Student: A tryptophan stands out on one helix of this Bradyrhizobium MafI family immunity protein, among hydrophobic and acidic neighbors.

The target is: MAIDRAVLWRQLKEGLTHLLDSMAPQLAAEDRKLVMEFIDNREFGLALEWLHSVIAEKNLRPSASEASEIQRLAALMHIELP

The starting minibinder is: SPTLLEKVKELSESGMPMKEIAEKLLPEAQKITFQELLAQAESEEESHLAAMFWFHVLKALKAQ

This is the structural model for those sequences.
Amino acid sequence: MAIDRAVLWRQLKEGLTHLLDSMAPQLAAEDRKLVMEFIDNREFGLALEWLHSVIAEKNLRPSASEASEIQRLAALMHIELP
Amino acid sequence: SPTLLEKVKELSESGMPMKEIAEKLLPEAQKITFQELLAQAESEEESHLAAMFWFHVLKALKAQ
Repeated sequence: MAIDRAVLWRQLKEGLTHLLDSMAPQLAAEDRKLVMEFIDNREFGLALEWLHSVIAEKNLRPSASEASEIQRLAALMHIELP
Repeated sequence: SPTLLEKVKELSESGMPMKEIAEKLLPEAQKITFQELLAQAESEEESHLAAMFWFHVLKALKAQ
């Protein structure tokens, strides 16, 4: 049985928003705004991919719980993060 | 004349990778906002295409 789309989208929105808020002190305002804009438009995959690319490009240091949440969200969406 | 999103759709349908489309249409993309581009979409599929294009536009701008 497939998970309901609405339930999945709510879980992704809540998870990504919480992750974004947690990482906000390490993010430039422009990156936070863009990630939130993708979230608000239900582009959860692109939101996570942008956040992940910024972490790599700017050598950010997510906490263990933040890193685990990134991988959990990627798995939920079936996304491979480079 | 076609909208920016119509141009993106045509190029994507021809097989051009989205990164290349974003680079080709970068001057045009810099003249509008993401919200304006999304307003051109007539379906969820086109909205997703617009978002993918915009992602690559922003990546291209960061590489400059």

Tutor: That is the target's Trp50, and the binder's fourth helix lies against it. Every structure and binding effect here is computed, with none tested by experiment.

Student: Does changing the binder's lysine 62 to arginine tend to improve or spoil binding?

Tutor: It tends to improve predicted binding, so this becomes the reference, the best design so far, on which we build. On helix 4, Lys62 forms salt bridges with target Asp31 and Glu57. Arginine gives up Asp31, keeps Glu57 and the packing against Trp50, and hydrogen-bonds to target Ser53, perhaps helped by its broader charged tip.

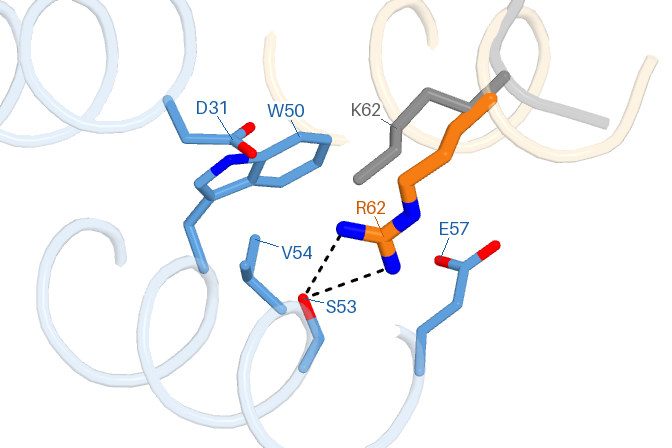
Lysine 62 (gray) to arginine (orange), with target Asp31, Trp50, Ser53 and Glu57 in blue. Each close-up shows one of several predicted models, with close polar atoms joined by dashes; some don't hold up in repeat predictions, and the text doesn't count them.

Student: Gain, loss or no change from serine 47 to alanine with leucine 58 to glutamine?

Tutor: A predicted gain, and both helix 4 changes join the reference. Position 47 only grazes target Glu43 either way. Gln58 keeps leucine's contacts with target Leu34 and Trp50 but loses Phe38. The binder's Lys59 takes over target Ser53 and Glu57 from Arg62, which turns to target Asp31. Neither change can be credited alone.

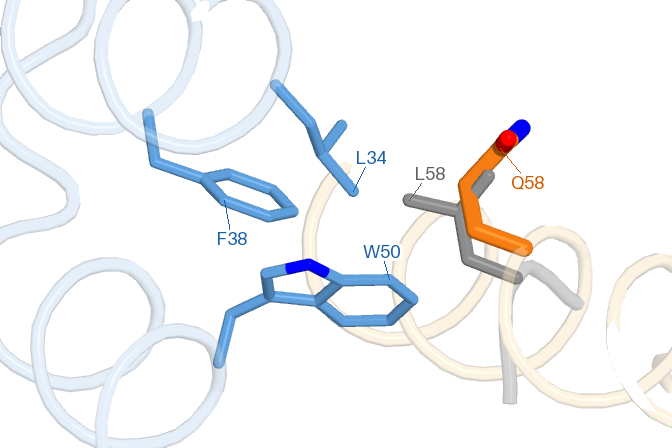
Leucine 58 to glutamine, with target Leu34, Phe38 and Trp50.

Student: Would tryptophan 54 to leucine with lysine 59 to asparagine bind better or worse?

Tutor: Worse than the reference, by prediction. Leu54 loses light contacts with target Leu34 and Glu37. Short, uncharged Asn59 still meets target Trp50 but drops the bonds to Ser53 and Glu57. Either loss could matter.

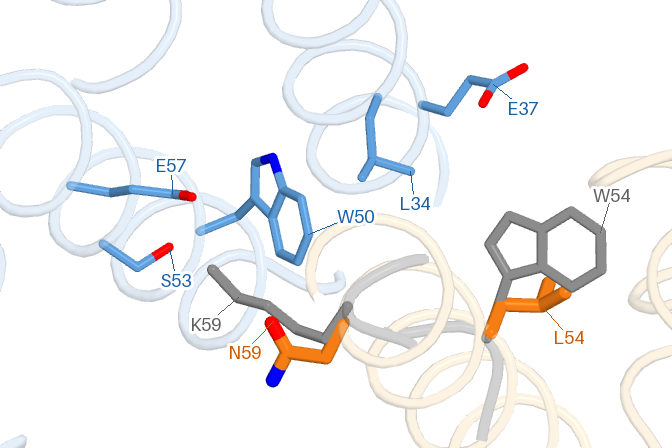
Tryptophan 54 to leucine and lysine 59 to asparagine, with target Leu34, Glu37, Trp50, Ser53 and Glu57.

Student: Should phenylalanine 34 to tryptophan with phenylalanine 55 to tyrosine be avoided?

Tutor: Yes, modeled binding drops. On helix 3, Phe34 rests against target Glu37 and Phe38, whereas the larger tryptophan meets Glu37 and Asn41. Tyr55 keeps the old contacts, so suspicion leans toward position 34.

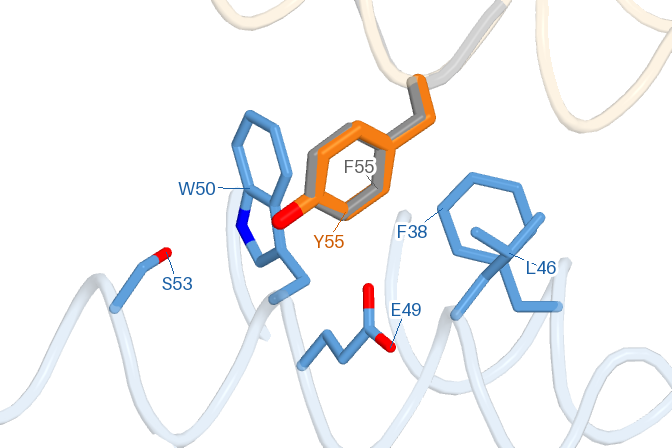
Phenylalanine 55 to tyrosine, with target Phe38, Leu46, Glu49 and Trp50.

Student: Rate phenylalanine 34 to aspartate as positive, negative or null for affinity.

Tutor: Negative, the predictions suggest. The ring's packing disappears, and a negative charge sits beside target Glu37, probably repelling it. The binder's Arg62 also leaves target Asp31 and replaces Lys59 at target Ser53 and Glu57.

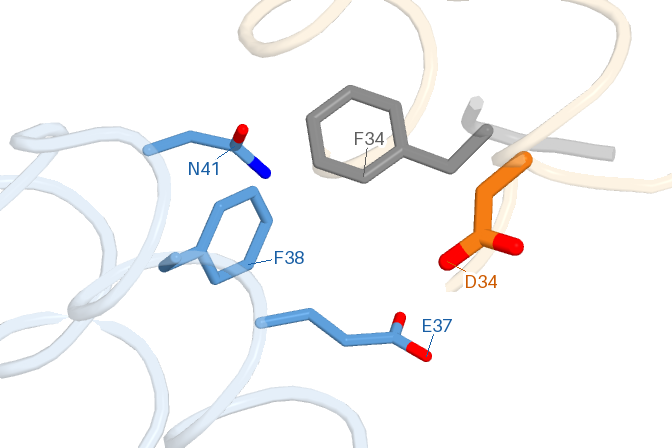
Phenylalanine 34 to aspartate, with target Glu37, Phe38 and Asn41.

Student: Does phenylalanine 34 to proline improve or spoil binding?

Tutor: It is expected to spoil it. Proline hardly reaches target Glu37 and leaves Phe38, so lost packing may be costly even without a repelling charge. Proline can also strain a helix.

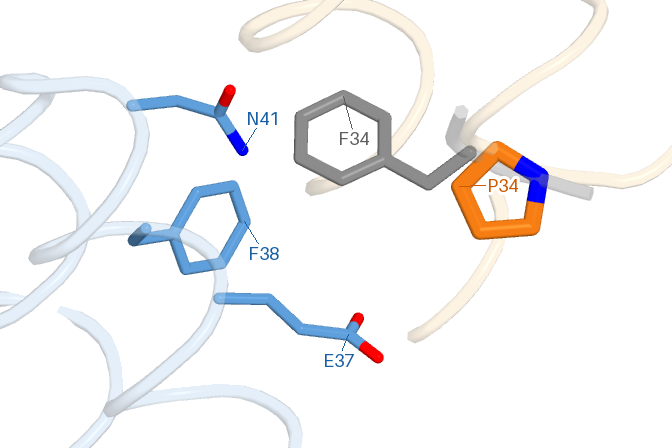
Phenylalanine 34 to proline, with target Glu37, Phe38 and Asn41.

Student: Gain, loss or no change from phenylalanine 34 to alanine with methionine 52 to tyrosine?

Tutor: A computed loss. Ala34 only brushes target Glu37, while position 52, on helix 4, skims target Leu46 before and after. The missing ring is a plausible cause, though this round cannot separate the two.

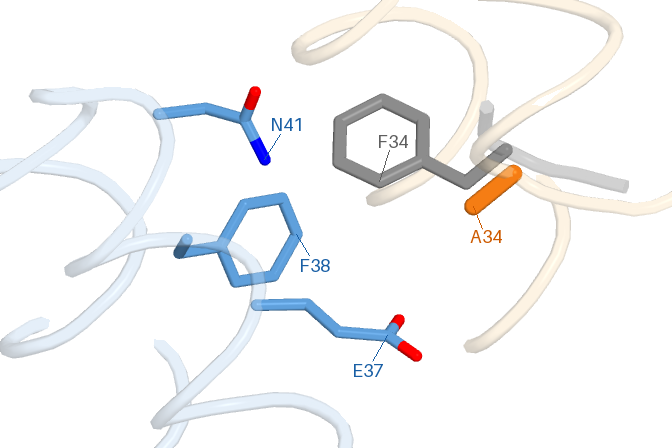
Phenylalanine 34 to alanine, with target Glu37, Phe38 and Asn41.

Student: Would returning arginine 62 to lysine bind better or worse?

Tutor: Neither; it is predicted to be about the same. Both residues reach target Asp31 and Trp50, near the like charge of target Lys58, and lysine adds a bridge to Glu57. Arginine stays, although its earlier advantage seems to depend on the surrounding sequence.

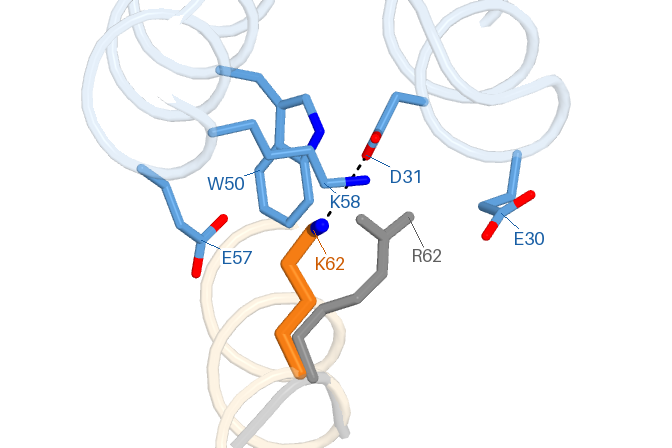
Arginine 62 to lysine, with target Asp31, Trp50, Glu57 and Lys58.

Student: Should phenylalanine 55 to tyrosine alone be avoided?

Tutor: Not necessarily; it is neutral in the models. Either ring nestles among target Phe38, Leu46, Glu49 and Trp50, apparently with room for the hydroxyl. That points further to Trp34 as the trouble in the earlier pair.

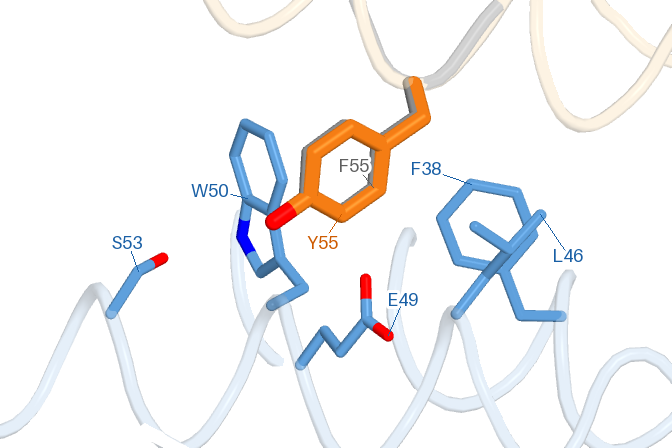
Phenylalanine 55 to tyrosine, with target Phe38, Leu46, Glu49 and Trp50.

Student: How would you rate alanine 51 to leucine with arginine 62 to tryptophan?

Tutor: Strongly negative for predicted affinity. In the reference, Ala51 on helix 4 sits against target Glu43, and Arg62 pairs with target Asp31. The variant cannot be placed reliably on the target, so crowding at 51 and lost charge at 62 are only guesses.

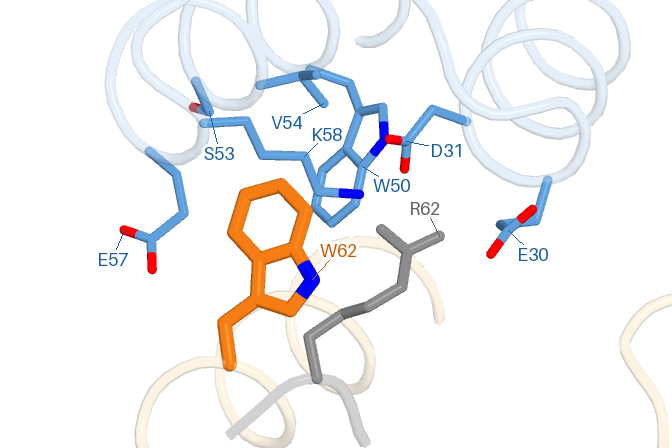
Arginine 62 to tryptophan, with target Asp31, Trp50, Glu57 and Lys58.

Student: Does alanine 51 to isoleucine with arginine 62 to lysine improve or spoil binding?

Tutor: It spoils predicted binding badly. Lys62 alone is neutral and makes the same contacts here, which implicates Ile51. This branched side chain touches target Phe38 and Asn41 as well as Glu43. Meanwhile, the binder's Phe34 loses target Phe38, and its Lys59 loses target Ser53 and Glu57. Extra bulk seems to disturb a close fit.

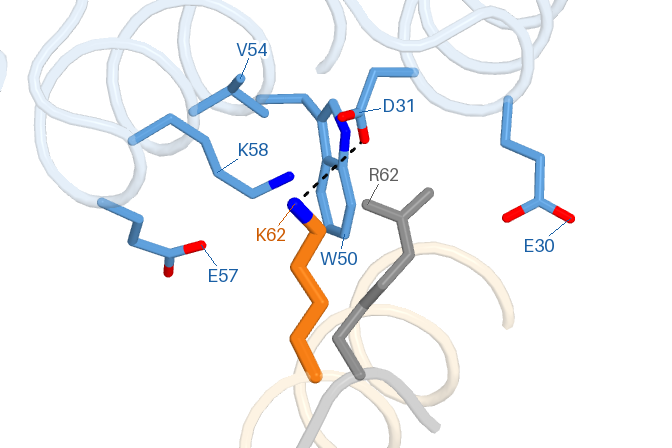
Arginine 62 to lysine, with target Asp31, Trp50, Glu57 and Lys58.

Student: Gain, loss or no change from glutamate 44 to serine?

Tutor: No change is predicted. Glu44, on helix 4, bridges to target Arg5 in the starting design but scarcely meets it in the reference. Serine has no lasting contact, and there was apparently little to lose.

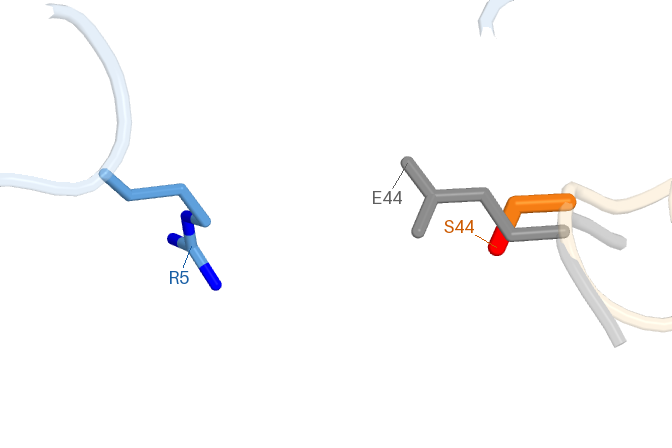
Glutamate 44 to serine, with target Arg5.

Student: Would phenylalanine 34 to glutamine bind better or worse?

Tutor: About the same as the reference, by prediction. Glutamine hydrogen-bonds to target Glu37, which may offset the ring's lost packing. The binder's Arg62 and Lys59 rearrange just as they do with aspartate, so that shuffle alone is unlikely to explain aspartate's loss.

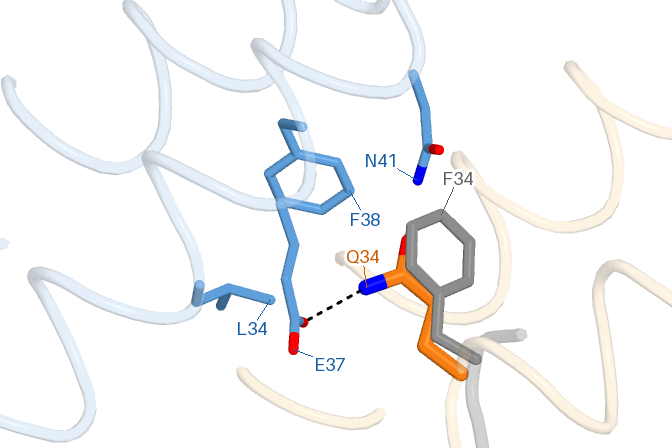
Phenylalanine 34 to glutamine, with target Leu34, Glu37, Phe38 and Asn41.

Student: Should tryptophan 54 to aspartate be avoided?

Tutor: Yes, computed binding drops. Trp54 lightly touches target Leu34 and Glu37, while aspartate grazes Leu34 and Phe38. The binder's Phe34 also loses target Phe38. Tryptophan may support neighboring packing, which would fit the loss in the round with Leu54 too.

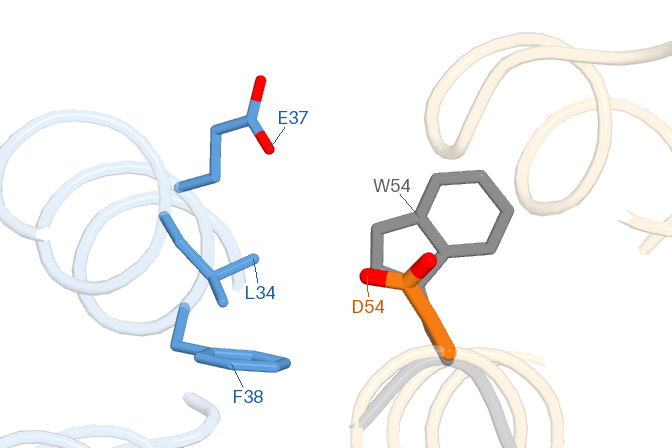
Tryptophan 54 to aspartate, with target Leu34, Glu37 and Phe38.

Student: Is glutamate 44 to tryptophan positive, negative or null?

Tutor: Most likely null, say the models. A faint contact with target Arg5 gives way to one with Arg42, and the binder's Arg62 slips off target Trp50 without evident cost. Position 44 looks peripheral.

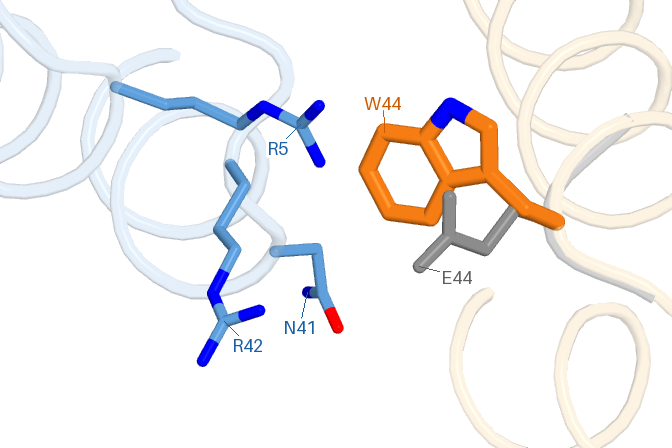
Glutamate 44 to tryptophan, with target Arg5, Asn41 and Arg42.

Student: Does arginine 62 to aspartate improve or spoil binding?

Tutor: It is predicted to spoil it severely. The contacts with target Asp31 and Trp50 vanish, and the binder sits differently, with Asp62 near another acid, target Glu43. The acidic patch of target Asp31 and Glu57 probably rejects the reversed charge.

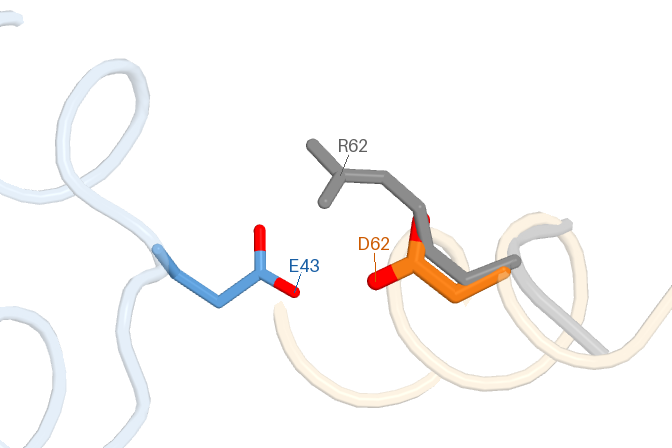
Arginine 62 to aspartate, with target Glu43 and the old binder laid onto the new pose.

Student: Gain, loss or no change from leucine 38 to phenylalanine?

Tutor: A modeled loss. Both side chains lean from helix 3 onto target Asn41, so the contacts do not explain it.

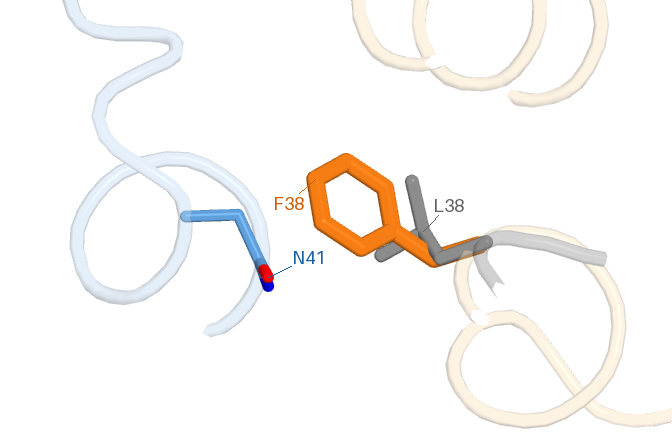
Leucine 38 to phenylalanine, with target Asn41.

Student: Which design is best overall?

Tutor: The one from the second round, predicted to bind far better than the start. It carries serine 47 to alanine, leucine 58 to glutamine and lysine 62 to arginine.

Its sequence is: SPTLLEKVKELSESGMPMKEIAEKLLPEAQKITFQELLAQAESEEEAHLAAMFWFHVQKALRAQ

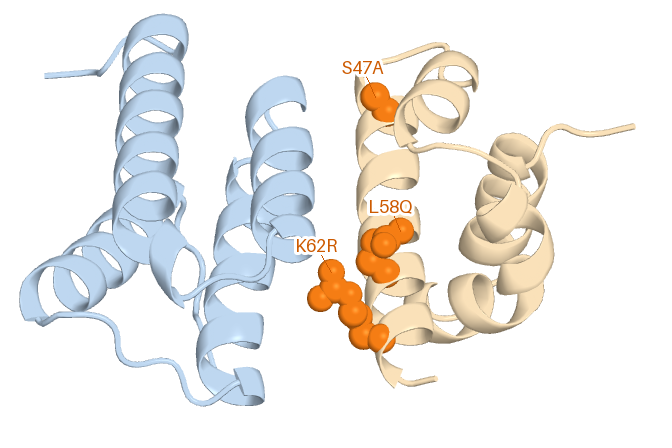
The final complex, target pale blue and binder pale orange, with side chains that differ from the start as orange spheres.

Student: What does this target want from a binder?

Tutor: The predictions favor a helix that lays phenylalanine or tyrosine at 55 among target Phe38, Leu46, Glu49 and Trp50. The binder's Gln58, Lys59 and arginine or lysine at 62 gather around that tryptophan, with the positive tips reaching target Glu57 and Asp31. Its His48 hydrogen-bonds to target Glu43, where a small Ala51 also fits.

They also favor keeping the binder's Trp54 and Leu38, with phenylalanine or glutamine at 34 facing target Glu37, while position 44 is tolerant. They argue against aspartate or proline at 34, probably tryptophan there too, aspartate at 54 and phenylalanine at 38, and most strongly against bulk at 51 or a negative charge at 62.